# Designing a nanobody against a Bacteroidota cytochrome c domain protein

The target is a Planctomycete-type cytochrome c domain-containing protein from a Bacteroidota bacterium.

Target sequence: MKIKITFTLFLTVAVLITRCKKESVDSIQCDTTGWIPDSIRYSNTVAPILSQHCTGCHNSTIMQGNVNLSGYDNAKKYADNDLLLGTMAHLKHYKKMPNDGTKVSHDKICKVKFWIDNGALNN

Starting nanobody, numbered sequentially rather than by an antibody scheme: QVQLVESGGGLVQAGGSLRLSCAASGFTSDRYVVWWYRQAPGKEREWVAAITWRTGLTWYADSVKGRFTISRDNAKNTVYLQMNSLKPEDTAVYYCNVRFSTPSGEDYDYWGQGTQVTVSA

All structures and changes in binding described here come from computation, not measurement.

## R54->K + S101->T

What do two conservative swaps in CDR2 and CDR3 do?

Prediction: They are expected to hurt. K54 keeps the salt bridge to the target's D26 but loses arginine's packing against it. T101 gives up serine's hydrogen bond to target Y72 and its contact with L121, resting against Y72 and K76 instead. Either mutation could be responsible, and the starting nanobody remains the template.

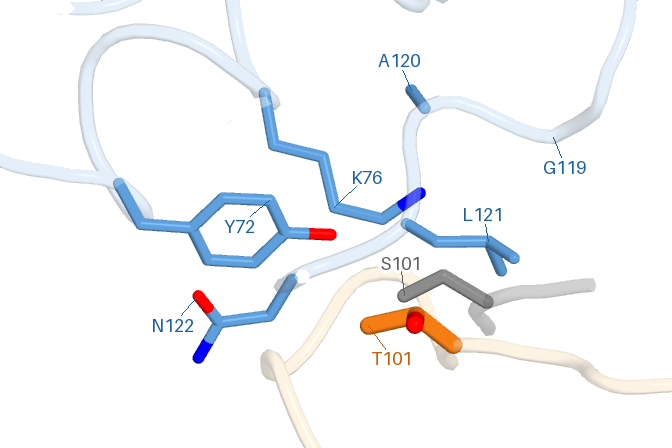
S101->T near target Y72, K76 and L121, with the old side chain gray, the new one orange and target residues blue. Here and below, any dashes link polar atoms that lie close in one sampled model; a bond that most other predictions lack is treated as absent in the text.

## Y32->D + T52->M

How does an acid in CDR1 fare alongside a methionine in CDR2?

Prediction: The pair should hurt badly, and the nanobody can no longer be placed reliably. In the template, Y32 forms a backbone hydrogen bond with target D117, while T52 lies against F114. A new negative charge near D117 may be repelled, though methionine could also contribute.

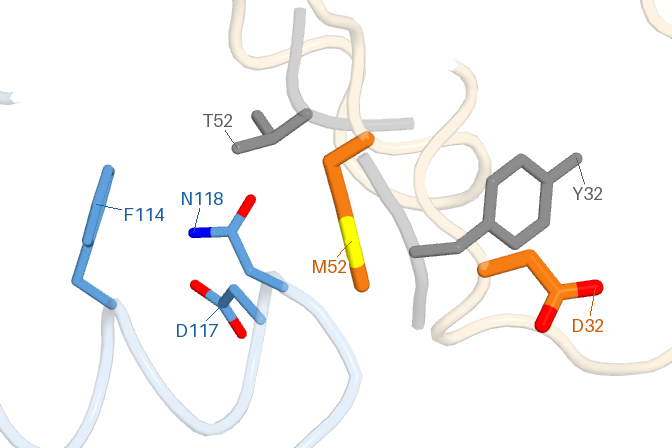
Y32->D + T52->M with target F114, D117 and N118.

## R31->Y + G105->F

What happens with new aromatic rings in CDR1 and CDR3?

Prediction: Binding is expected to suffer greatly, with no dependable complex emerging. The binder's R31 forms a salt bridge with target D82, which tyrosine cannot replace. G105 only grazes target Y72 and K76, but its loop may lack room for phenylalanine.

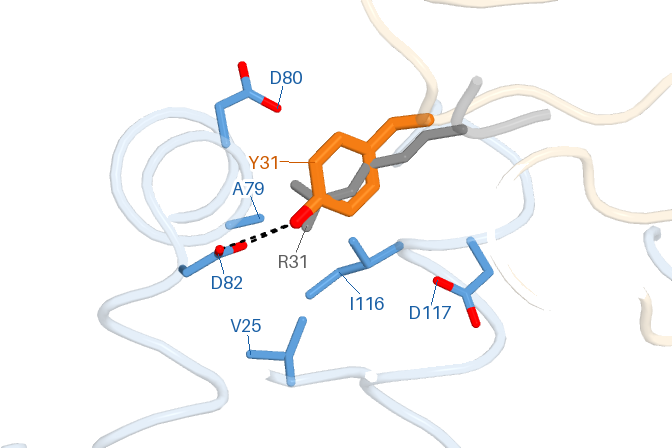
R31->Y with target D80, D82, I116 and D117.

## R54->K + W59->N

How does CDR2 respond to lysine at 54 and asparagine at 59?

Prediction: This is likely to hurt a great deal, and the binding mode becomes uncertain. The binder's W59 spreads across the target's T32, W35, P37 and F114, a largely nonpolar patch that asparagine could hardly cover. R54->K did less damage in its earlier pairing, which casts suspicion on the lost tryptophan.

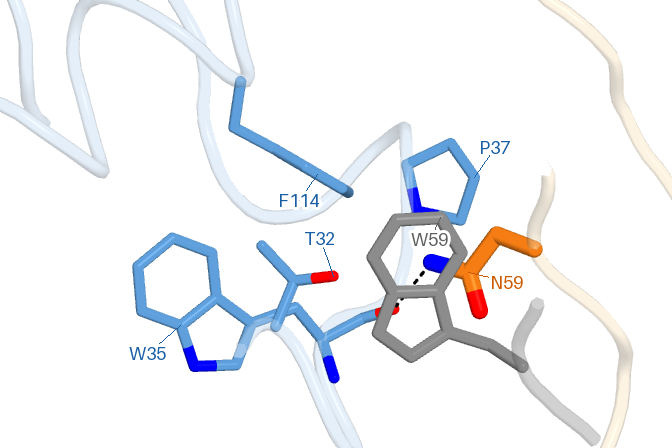
W59->N with target T32, W35, P37 and F114.

## R31->L + D107->Y

What if a charged residue in CDR1 and another in CDR3 turn neutral?

Prediction: The change is expected to hurt. L31 loses the salt bridge to target D82 and merely brushes D80 and G119. Y107 still meets target L121 but lacks aspartate's hydrogen bond to the N122 backbone. The nanobody shifts, and new bonds from its S101 and G105 to N122 apparently fail to compensate.

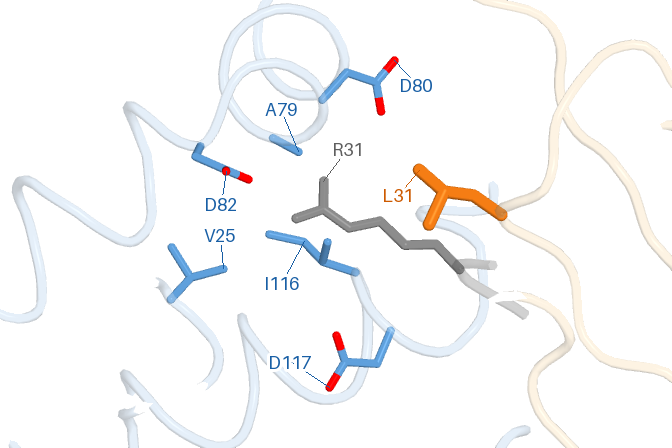
R31->L with target D80, D82, I116 and D117.

## Y32->F + P103->G

What comes of removing a hydroxyl from CDR1 and a proline from CDR3?

Prediction: These mutations are expected to help, and they enter the template. F32 preserves the backbone bond to target D117, and position 103 stays at the fringe of the interface, near target K76. The binder's W59 gains a hydrogen bond to the backbone of target W35, while V33 and T52 lose their packing against F114. Glycine may let CDR3 settle more comfortably, but the contacts offer no clear explanation.

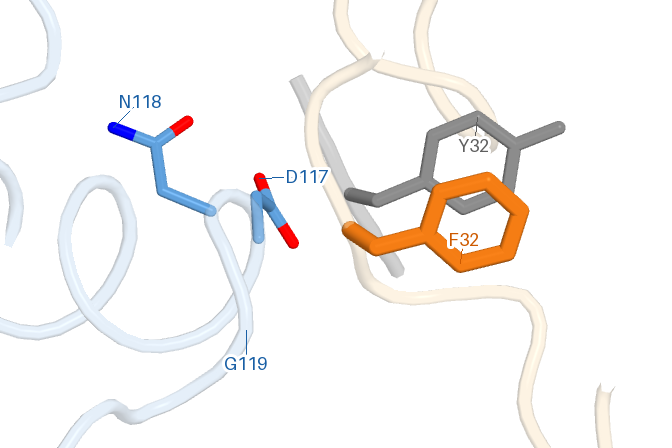
Y32->F with target D117, N118 and G119.

## R99->K + T102->A

How do two smaller side chains in CDR3 fare?

Prediction: Together they should help, so both are carried forward. K99 stays against target L121 but loses arginine's salt bridge to D38. T102 had only a glancing contact with target K76, and alanine has no lasting one. The contacts do not explain the gain, but the D38 bridge appears dispensable.

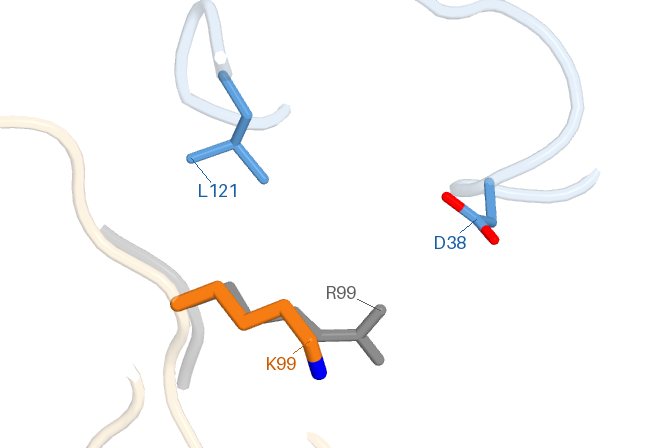
R99->K with target D38 and L121.

## V33->P + D107->F

What do proline in CDR1 and phenylalanine in CDR3 bring?

Prediction: They are expected to hurt severely. P33 still meets target N118, although proline may strain the binder's backbone. Like tyrosine before it, F107 keeps L121 but loses both the packing and the hydrogen bond with target N122. The binder's S101 also trades its bond to Y72 for one to N122.

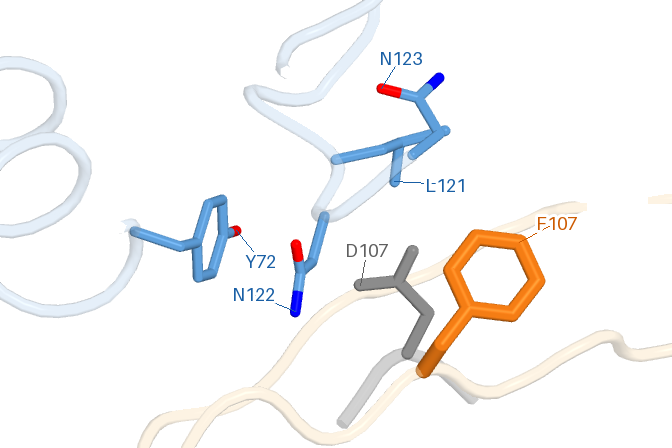
D107->F with target Y72, L121 and N122.

## R31->H + T55->E

What follows from histidine in CDR1 and glutamate in CDR2?

Prediction: The pair should hurt heavily, leaving no trustworthy placement. In this template, R31 bonds to the backbone of target A79 and D80 as well as pairing with D82. Histidine is shorter and usually neutral, so it probably cannot do the same. E55 also puts a negative charge where threonine skimmed target D117.

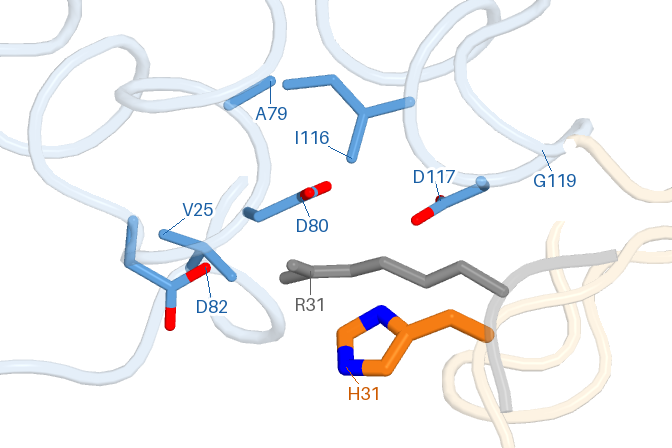
R31->H with target A79, D80 and D82.

## F32->Y

Does restoring the hydroxyl at CDR1 position 32 matter?

Prediction: It is expected to make little difference, and the template keeps F32. Both rings make only light contact with target D117, N118 and G119. This hints that P103->G supplied the earlier gain, although the template has changed since then.

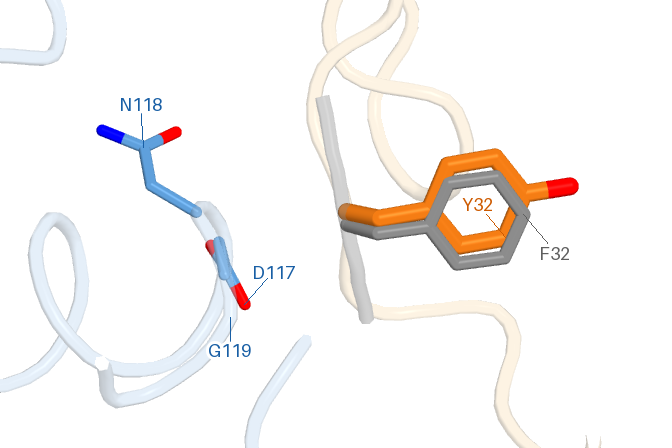
F32->Y with target D117, N118 and G119.

## S104->Y + G105->L

What does extra bulk at two adjacent CDR3 positions do?

Prediction: Binding should stay about the same, and neither mutation is kept. G105 had backbone hydrogen bonds to target D73 and N122, and leucine loses both. However, Y104 picks up a backbone bond to D73, and the binder's S101 switches its bond from Y72 to N122. The loop seems to redistribute its contacts without net benefit.

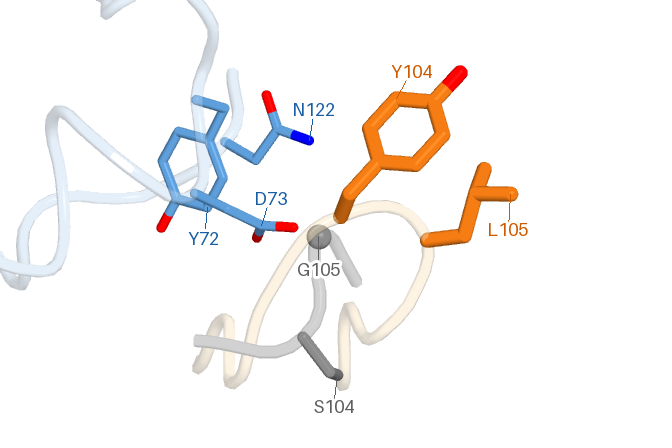
S104->Y + G105->L with target Y72, D73 and N122, the old binder laid onto the new pose.

## F32->L + L57->Y

What if CDR1 loses a ring while CDR2 gains one?

Prediction: The exchange is expected to hurt considerably. L32 makes a backbone bond to target D117, while position 57 swaps faint contacts with T32 and F114 for one with C30. Farther away, the binder's G105 loses its bond to N122, and D107 its packing against L121 and N122. The mutations may disturb how the whole nanobody sits.

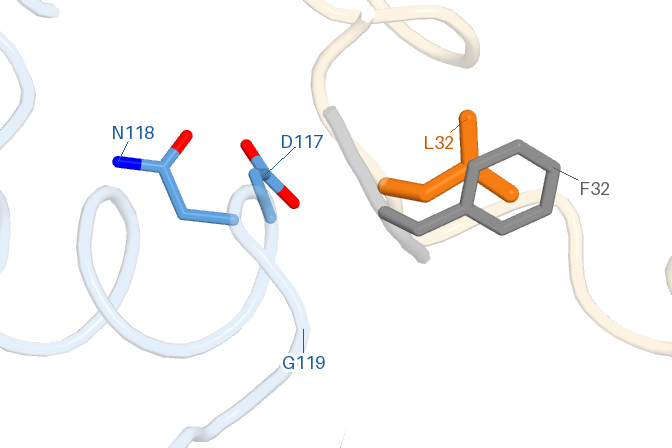
F32->L with target D117, N118 and G119.

## T52->Q

How does a longer polar side chain fare at CDR2 position 52?

Prediction: It is expected to help, and Q52 joins the template. Threonine hardly reached target N118, whereas glutamine hydrogen-bonds to it and lies against D117. The binder's F32 regains its backbone bond to D117, though R31 loses its bond to A79. As the only mutation, Q52 earns the credit, probably because its neutral amide reaches a polar partner without adding charge near D117.

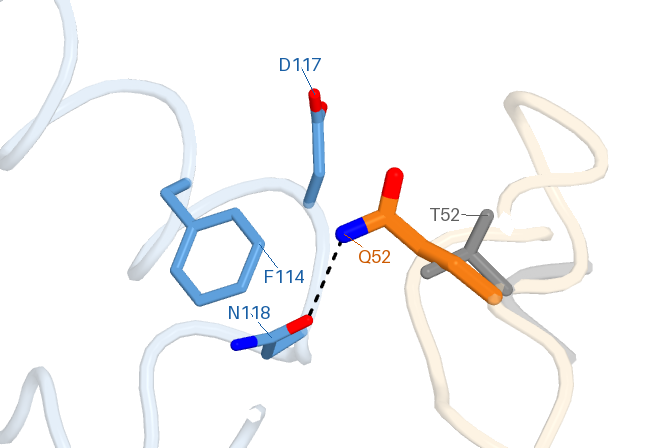
T52->Q with target F114, D117 and N118.

## R31->Y + W35->G

What do tyrosine at 31 and glycine at 35 do to CDR1?

Prediction: They are likely to hurt. Y31 still rests against target I116 and D117 but loses the D82 salt bridge and the bond to D80. Removing the binder's W35 also takes away its contacts with target P37 and D38, and V33 loses its hold on P37. Both losses plausibly contribute.

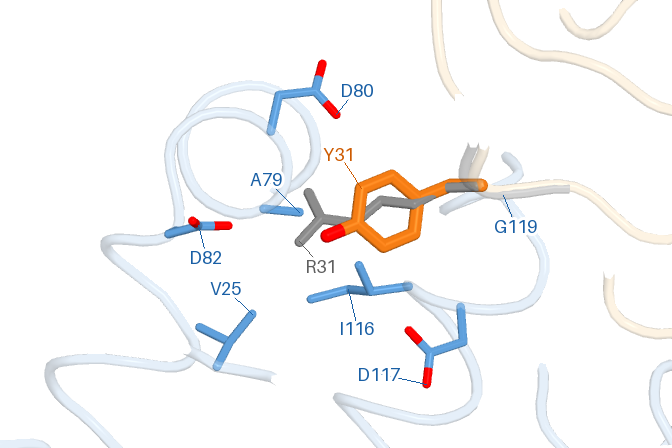
R31->Y with target D80, D82, I116 and D117.

## V33->Q + L57->S

What happens when nonpolar residues in CDR1 and CDR2 become polar?

Prediction: The combination is expected to hurt. Q33 adds hydrogen bonds to target N118 and the P37 backbone, but gives up valine's packing against P37. S57 loses leucine's slight contact with target F114, and the binder's W59 parts from I36. The new bonds may not repay the cost of burying a polar group, though either mutation could be at fault.

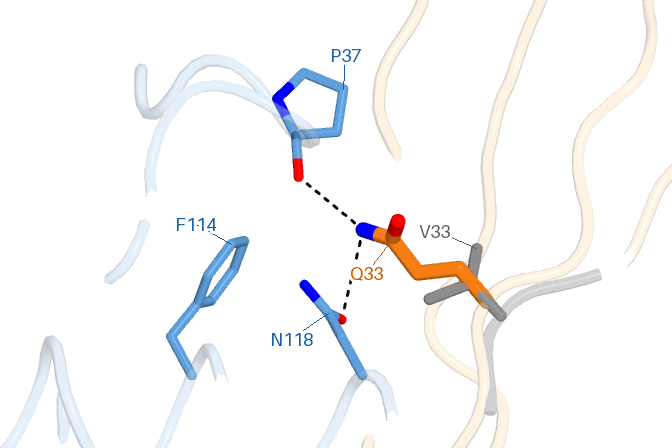
V33->Q with target P37, F114 and N118.

## What this target wants from a binder

The best design carries Y32->F + T52->Q + R99->K + T102->A + P103->G. It is predicted to bind far better than the starting nanobody, with a confidently modelled interface.

Final sequence: QVQLVESGGGLVQAGGSLRLSCAASGFTSDRFVVWWYRQAPGKEREWVAAIQWRTGLTWYADSVKGRFTISRDNAKNTVYLQMNSLKPEDTAVYYCNVKFSAGSGEDYDYWGQGTQVTVSA

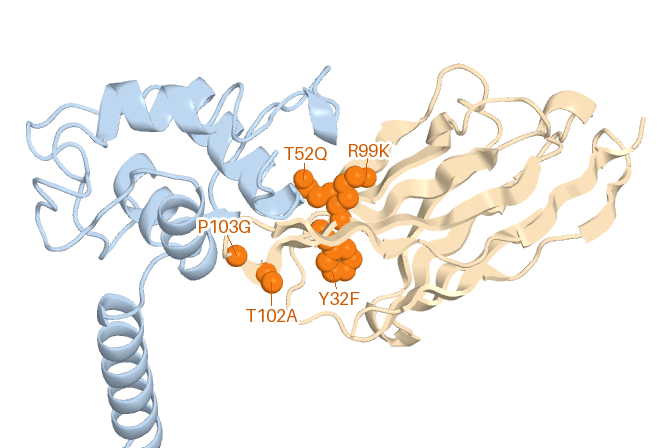
The final complex, with the target pale blue, the binder pale orange and side chains that differ from the start as orange spheres.

The predictions favor long, positive side chains facing the target's acids: R31 at D82 and R54 at D26. Every design replacing either one fares worse, though each also carries a second mutation.

Around target P37, they favor nonpolar cover from the binder's V33, W35 and W59, with W59 extending to I36 and F114. Beside target D117 and N118, glutamine at binder position 52 has the most direct support, while phenylalanine and tyrosine serve about equally at 32.

In CDR3, the favored arrangement sets K99, S101 and D107 against target L121, with short polar side chains bonding to Y72 (from S101) and N122 (from D107). Alanine at 102 and glycine at 103 belong to improved designs, while 104 and 105 tolerate tyrosine and leucine without gaining from them.

With the caution that these changes all came in pairs, the predictions argue against new acids near target D117, aromatic rings at binder position 107, proline or glutamine at 33, and shrinking either of the binder's tryptophans at 35 and 59.